# Side-chain swaps in a minibinder against a cyanobacterial DUF433 protein

The target was a DUF433 domain-containing protein from Cyanobacteriota. Its binding site combined a helical surface bearing aromatic side chains with neighbouring loops and an acidic C-terminal tail.

Target sequence: MNKRTQLLEVIAALPEELVDQALNYVQMLQHPIQITPGVCGGQARIRNTRIPLWTLVSYRQQGAPDEELLANYPGLTAEDLSAAWHYYEQNPEQIDQEIAQDDLV

Starting minibinder, 72 residues: SEERFERLYRRVKERFPAVAGEFSEEKLRGLVRRLFERFFSPGKPDVAPEEADDEEFLGNALAVLRRAARLQ

Structure prediction before any mutation:
Amino acid sequence: MNKRTQLLEVIAALPEELVDQALNYVQMLQHPIQITPGVCGGQARIRNTRIPLWTLVSYRQQGAPDEELLANYPGLTAEDLSAAWHYYEQNPEQIDQEIAQDDLV
Amino acid sequence: SEERFERLYRRVKERFPAVAGEFSEEKLRGLVRRLFERFFSPGKPDVAPEEADDEEFLGNALAVLRRAARLQ
């Protein structure tokens, strides 16, 4: 039995009270970048954190290497950063605008 | 809360003294307060432990302050 078939059988046998939790976990594995109204102003963020992608991109544009970002955000992984960079490549105008709109100067 | 803001403000200065030193006390406090209000806005966010939210705030604060220091 291959792993995909085994997974489907395990999911089909889940008690109903566990289904929502399992679905949430699978969705997090498939979608490392989340957009939620009211969280981070509706900006793209890493998983269920309050870390906006524009913040990570801003760090990188200032010359910070990935290891510095992981040190500044202990809950992040290298996979999270890879997903953030890919998202930026697909959405550069969105993220550039968010960085520029951070009017703290 | 104001107590949480004051605690986080002190932590910004303690953890990032070099970038914090790029600003007057008044300017730094204003920047951190604007970030605090945006980060902890009253919407319906996912619930997380206070300590985890504080660490995420501090990471965000460094990114914002470093950019602000470069632009002034």
């Amino acid at each position: 039995m291959n792993k995909r078939t085994q997974l489907l059988e395990v999911i089909a046998a889940l008690p109903e009270e566990l289904v929502d939790q399992a679905l949430n976990y699978v969705q997090m594995l498939q979608h490392p970048i989340q957009i939620t109204p009211g969280v981070c102003g509706g900006q793209a963020r890493i998983r269920n954190t309050r870390i906006p992608l524009w913040t990570l991109v801003s760090y990188r544009q200032q010359g910070a290497p990935d290891e510095e970002l992981l040190a500044n955000y202990p809950g992040l992984t290298a996979e999270d950063l890879s997903a953030a960079w890919h998202y930026y490549e697909q959405n550069p105008e969105q993220i550039d605008q968010e960085i520029a709109q951070d009017d703290l100067v | 809360s104001e107590e949480r803001f004051e605690r986080l403000y002190r932590r910004v200065k303690e953890r990032f003294p070099a970038v914090a030193g790029e600003f007057s006390e008044e300017k730094l406090r204003g920047l951190v307060r604007r970030l605090f209000e945006r980060f902890f806005s009253p919407g319906k966010p996912d619930v997380a432990p206070e300590e985890a939210d504080d660490e995420e705030f501090l990471g965000n604060a460094l990114a914002v302050l470093r950019r602000a220091a470069r632009l002034q």

The binder met this site mainly through helices 3 and 4 and the loop between them. Each variant was built on the best design so far, the incumbent, and compared with it. All structures and outcomes here came from computation, and none was measured in the lab.

## G59I

Binder G59, in helix 4, hydrogen-bonded through its backbone to target Y59 and Y73. With isoleucine there, predicted binding was greatly reduced, and the starting design stayed. The variant could not be placed reliably on the target. Glycine probably let the helix approach the tyrosines more closely than a branched side chain would allow.

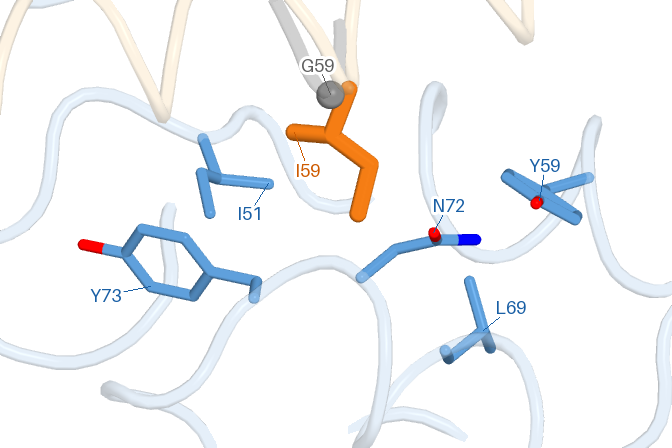
G59I among target I51, Y59, L69, N72 and Y73, with the old residue in gray, the new one in orange and the target's residues in blue. Each close-up shows one of several predicted models, with close polar atoms joined by dashes; the text goes by what most predictions agree on, which may be fewer bonds.

## K44S

Binder K44 sat in the loop and had no consistent partner on the target. The serine variant ranked higher and became the incumbent. S44 hydrogen-bonded to the backbone of target G38, while binder F39 and P45 gained packing against target C40 and V39, respectively. A short polar residue may have let the loops settle together, outweighing the lost salt bridge from binder R38 to target D102.

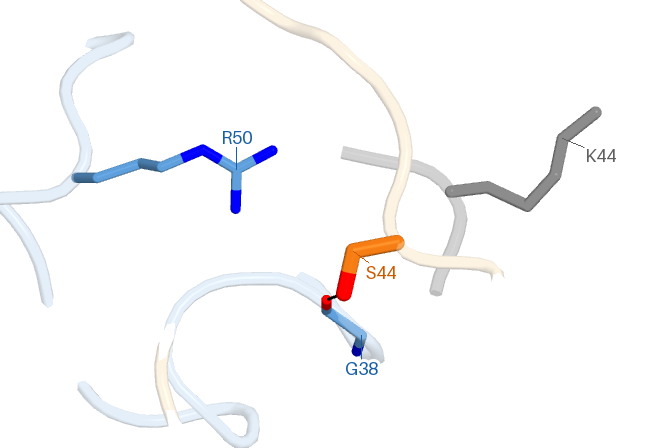
K44S beside target G38 and R50.

## D46N

Binder D46, also in the loop, only grazed target R50. Predicted binding was essentially unchanged with asparagine, so the swap was not kept. N46 made the same glancing contact, suggesting that the negative charge contributed little here.

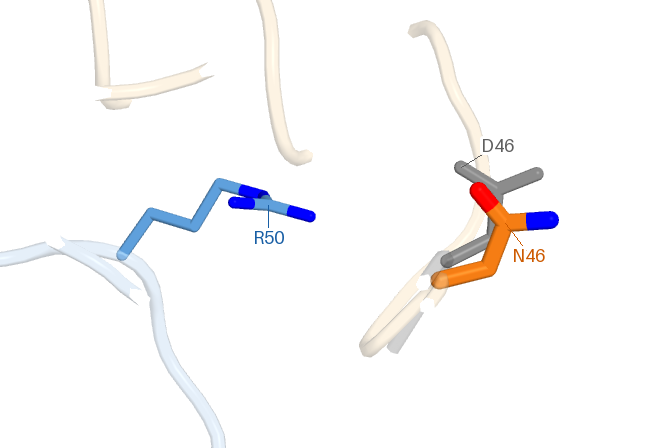
D46N near target R50.

## N60D

Binder N60, in helix 4, hydrogen-bonded to target T55, Y73 and the backbone of R50, and also packed against T55. The aspartate variant ranked far lower and was dropped. D60 held on to target Y73 but lost the other two partners. Aspartate lacks asparagine's hydrogen-bond donor and adds a charge, which apparently unsettled the network in this background.

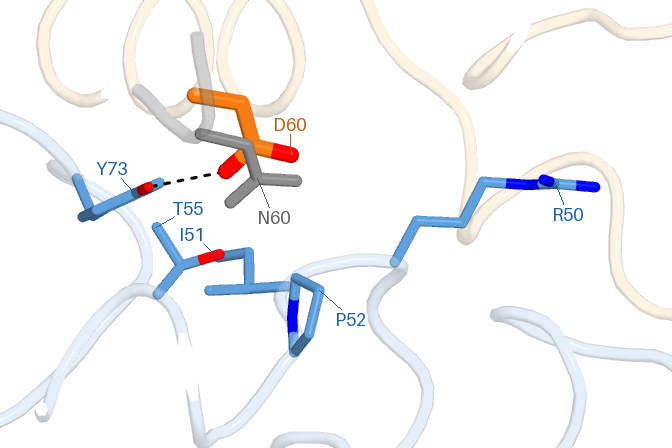
N60D with target R50, I51, P52, T55 and Y73.

## R38I and L62V

Binder R38, in helix 3, hydrogen-bonded to target Q101 and lay against L104. Binder L62, in helix 4, rested on target Y59. Predicted affinity decreased sharply with the double swap, and the incumbent stood. No trustworthy bound arrangement emerged. Losing arginine's polar reach or shortening the leucine could each have hurt, but their effects were not separated.

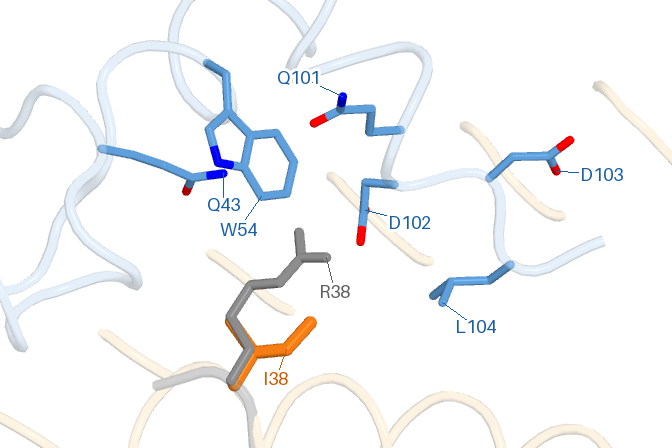
R38I with target Q43, W54, Q101, D102, D103 and L104.

## D53Y and R66Y

Both binder residues formed salt bridges from helix 4, D53 with target R50 and R66 with target E68. The double tyrosine variant ranked worse and was set aside. Binder Y53 still leaned on target R50, and Y66 on target Y59 and Q62, but both bridges were gone. Aromatic packing seemingly did not make up for one or both charge pairs.

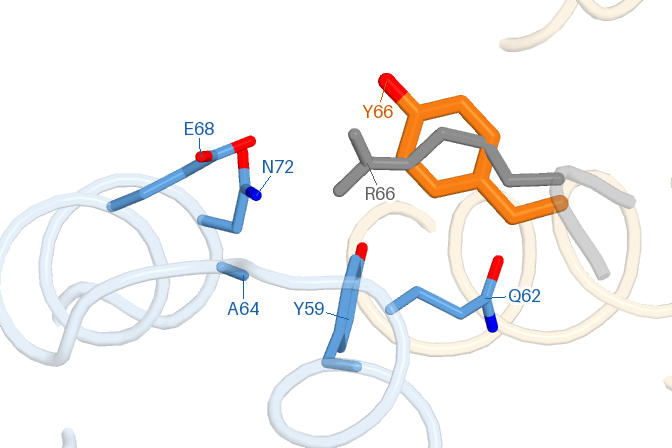
R66Y with target Y59, Q62, A64, E68 and N72.

## E56H and R67A

In helix 4, binder E56 lay against target T49 and I51 and hydrogen-bonded to the R50 backbone. Binder R67 touched target I99 and bonded through its backbone to Q62. This variant was expected to be a much weaker binder and was rejected. Its placement was too uncertain to read contacts from, and neither swap could be blamed individually.

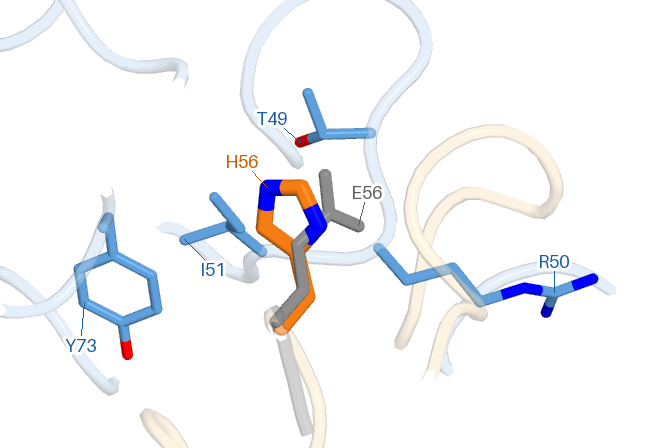
E56H laid onto the earlier design's pose, beside target T49, R50, I51 and Y73.

## R67W

This swap changed only binder R67, the neighbour of target Q62 and I99. The variant ranked far below the incumbent, so arginine stayed. With no dependable model of the complex, the reason remained a guess: a rigid, neutral ring may have been a poor substitute for a flexible cation near the acidic tail.

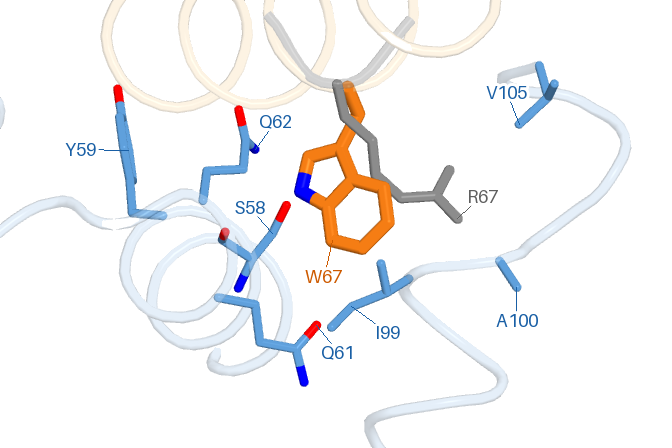
R67W laid onto the earlier design's pose, with target S58, Y59, Q61, Q62, I99, A100 and V105.

## F39I and D46P

Binder F39, at the end of helix 3, sat against target C40 and P52 and bonded through its backbone to R50. Binder D46 only brushed that arginine. Predicted binding was greatly improved, and both swaps were carried forward.

I39 kept the phenylalanine's contacts and added packing against target R50, while P46 had no lasting contact. Binder L35 now met target W54, and binder V47 met target T49. The smaller isoleucine may have allowed closer seating, and proline may have stiffened the loop, but the gain belonged to the pair.

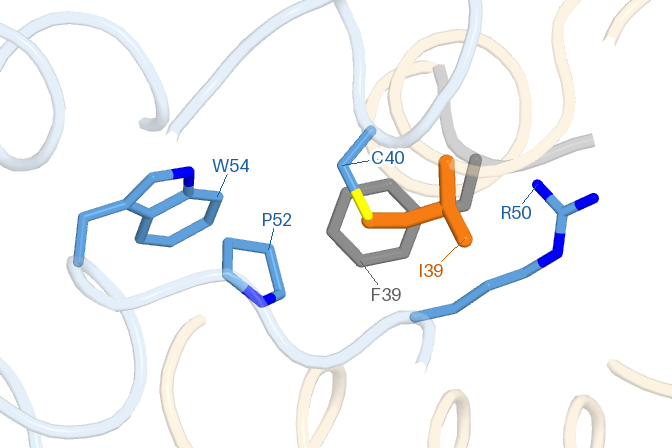
F39I with target C40, R50, P52 and W54.

## R67Q

In the new incumbent, binder R67 also hydrogen-bonded to the backbone of target I99 and formed a salt bridge with D102. Predicted affinity decreased steeply with glutamine, which was not kept. Q67 found no stable partner, the binder shifted, and binder A63 lost its backbone bond to target Y59. Together with the tryptophan result, this suggested that arginine's reach and charge helped anchor this end of helix 4.

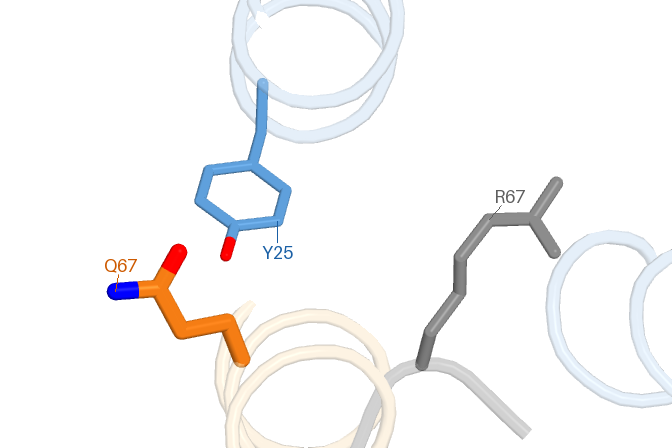
R67Q with the old binder laid onto the new pose, near target Y25.

## S41P and N60D

Binder S41, in the loop, hydrogen-bonded to the backbone of target G38, and binder N60 still linked target R50, T55 and Y73. The double variant ranked about the same, leaving the incumbent in place.

P41 rested against target G38. D60 again lost the bond to target R50, but this time kept T55 as well as Y73, which may explain the milder result. Whether that tolerance came from S41P or from the earlier F39I and D46P swaps was unresolved.

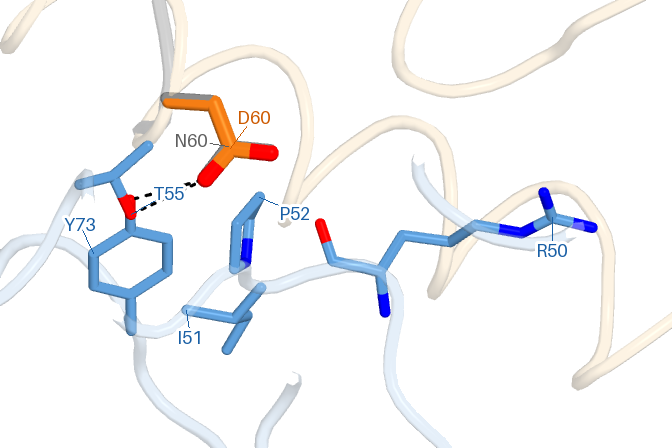
N60D in the double variant, with target R50, I51, P52, T55 and Y73.

## R70S

Binder R70, near the end of helix 4, leaned on target Q62. Serine ranked far worse and was discarded. It made no persistent contact, the binder moved, and binder A63 lost its backbone bond to target Q62. The long side chain may have braced the helix more than its modest contact implied.

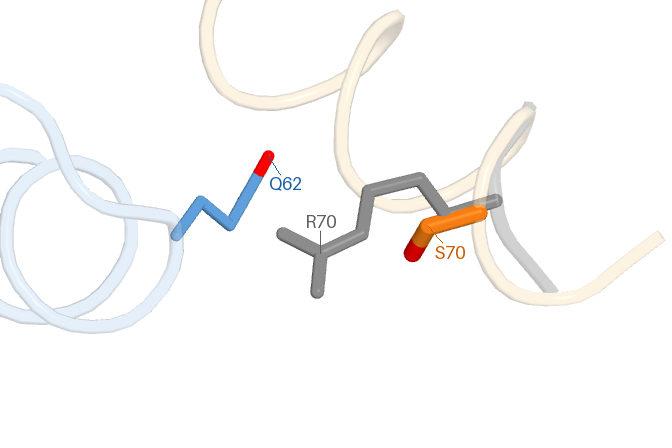
R70S beside target Q62.

## D53E

Binder D53 lay against target R50 and formed a salt bridge with it. Predicted affinity increased with glutamate, making this variant the incumbent. E53 made the same kinds of contact, while binder P45 lost its packing on target V39 and binder V47 its backbone bond to target N48. The extra methylene perhaps eased the salt bridge's geometry, but the contacts alone did not explain the gain.

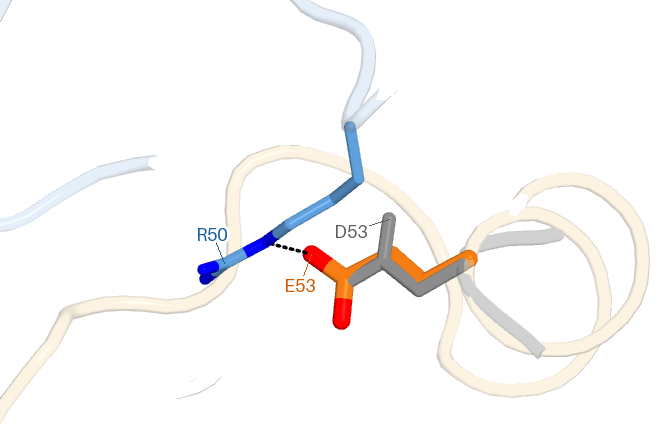
D53E beside target R50.

## N60W

Binder N60 remained hydrogen-bonded to target T55, Y73 and the R50 backbone. Tryptophan was expected to give a far weaker binder and was not adopted. No reliable complex was obtained. The indole was probably too large for a polar niche that had accommodated asparagine and, in one setting, aspartate.

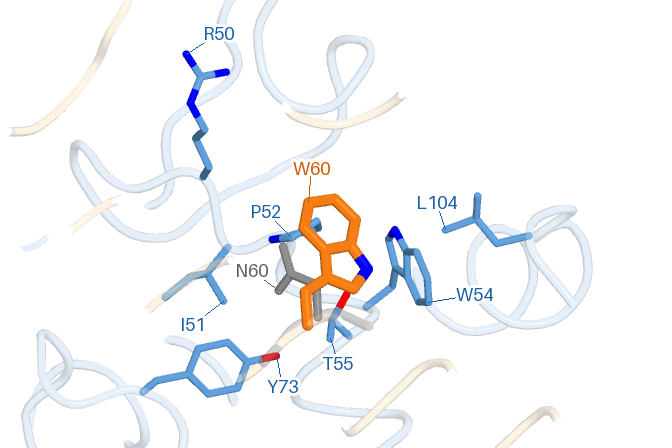
N60W with target R50, I51, P52, W54, T55, Y73 and L104.

## S44H

Binder S44 now hydrogen-bonded to both target R50 and the G38 backbone. Predicted binding was strongly reduced with histidine, so serine stayed. H44 held neither partner and the binder shifted. Binder L31 and R34 lost contacts with the target's tail, while binder R15 picked up target D102. Like the original lysine, histidine may have been too large to bond where serine did.

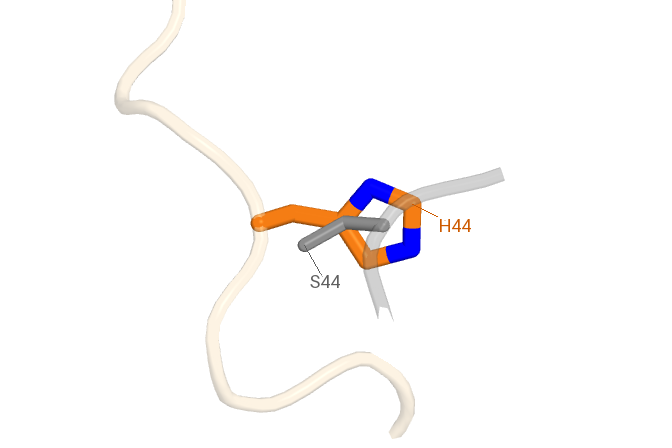
S44H with the old binder laid onto the new pose and no target residue close enough to draw.

## F40L

Binder F40, at the start of the loop, lay against target R50. Leucine left predicted binding roughly unchanged and was not carried forward. L40 covered the same arginine, and binder P45 regained its contact with target V39. Hydrophobic bulk seemed sufficient here, with or without a ring.

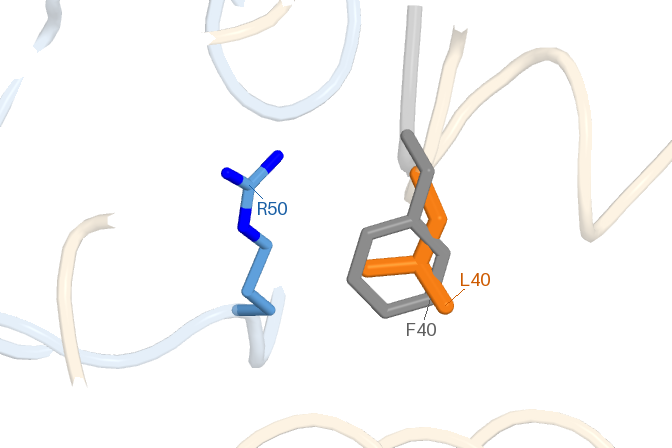
F40L beside target R50.

## E56V

Binder E56 combined packing against target T49 and I51 with a hydrogen bond to the R50 backbone. The valine variant ranked lower, and glutamate was retained. V56 touched target R50, I51 and Y73, but its side chain could not hydrogen-bond. The new nonpolar contacts apparently did not repay the loss of that bond and the T49 packing.

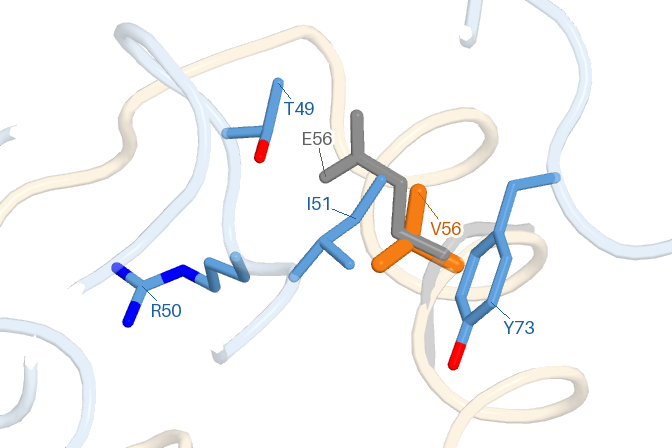
E56V with target T49, R50, I51 and Y73.

## L35D

Binder L35, in helix 3, rested on target W54. Predicted affinity decreased with aspartate, and the incumbent held. D35 gave up that packing and sat near target D102, another negative charge, while binder R34 switched from target D103 to D102. Lost hydrophobic contact and charge repulsion probably both contributed.

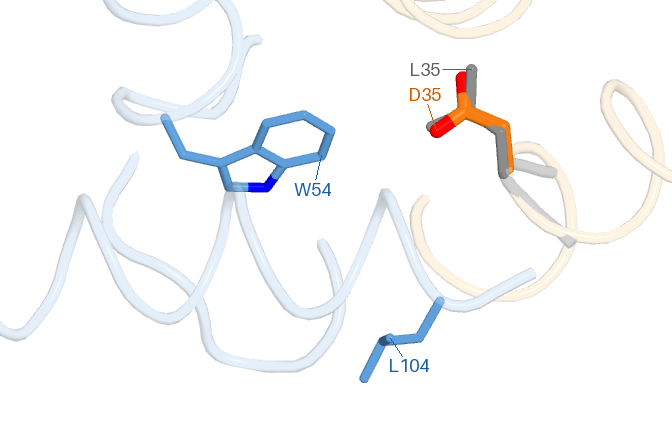
L35D with target W54 and L104.

## The best design and what this target wants

The highest-ranked design carried F39I, K44S, D46P and D53E. It had a confidently modelled interface and was expected to be a much stronger binder than the start.

Final sequence: SEERFERLYRRVKERFPAVAGEFSEEKLRGLVRRLFERIFSPGSPPVAPEEAEDEEFLGNALAVLRRAARLQ

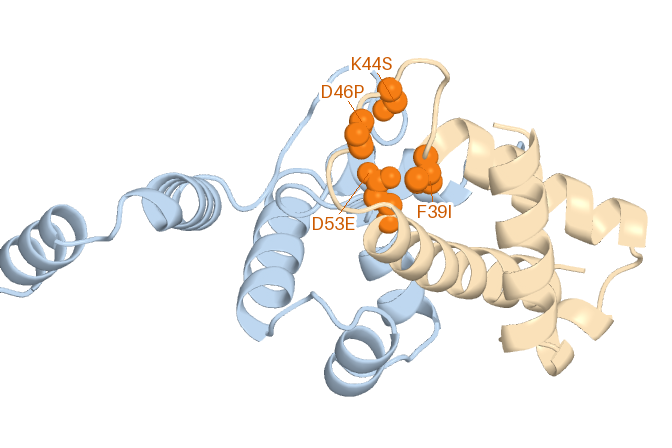
The whole final complex, with the target in pale blue, the binder in pale orange and the side chains that differ from the start as orange spheres.

The predictions favored surrounding target R50 with complementary groups: hydrophobic side chains at binder positions 39 and 40, a small hydrogen-bonding serine at 44, a glutamate at 53 for the salt bridge, and another at 56 for the backbone bond. Isoleucine at 39 and proline at 46 were favored as a pair. Nearby, leucine at binder position 35 suited target W54 better than an acid did.

Along helix 4, they favored glycine at 59 against the target's tyrosines and a compact polar residue at 60, with asparagine safer than aspartate. Arginines at 67 and 70 appeared to hold the helix against target Q62 and I99. Binder R38, L62 and R66 also lined the interface, though they were changed only in double swaps.

The changes to avoid, by these predictions, were added bulk at binder positions 44, 59 and 60, replacement of the arginines at 67 and 70, a negative charge facing target D102, and trading both salt bridges at 53 and 66 for aromatic packing. Loop positions 40 and 46 showed the most room for variation.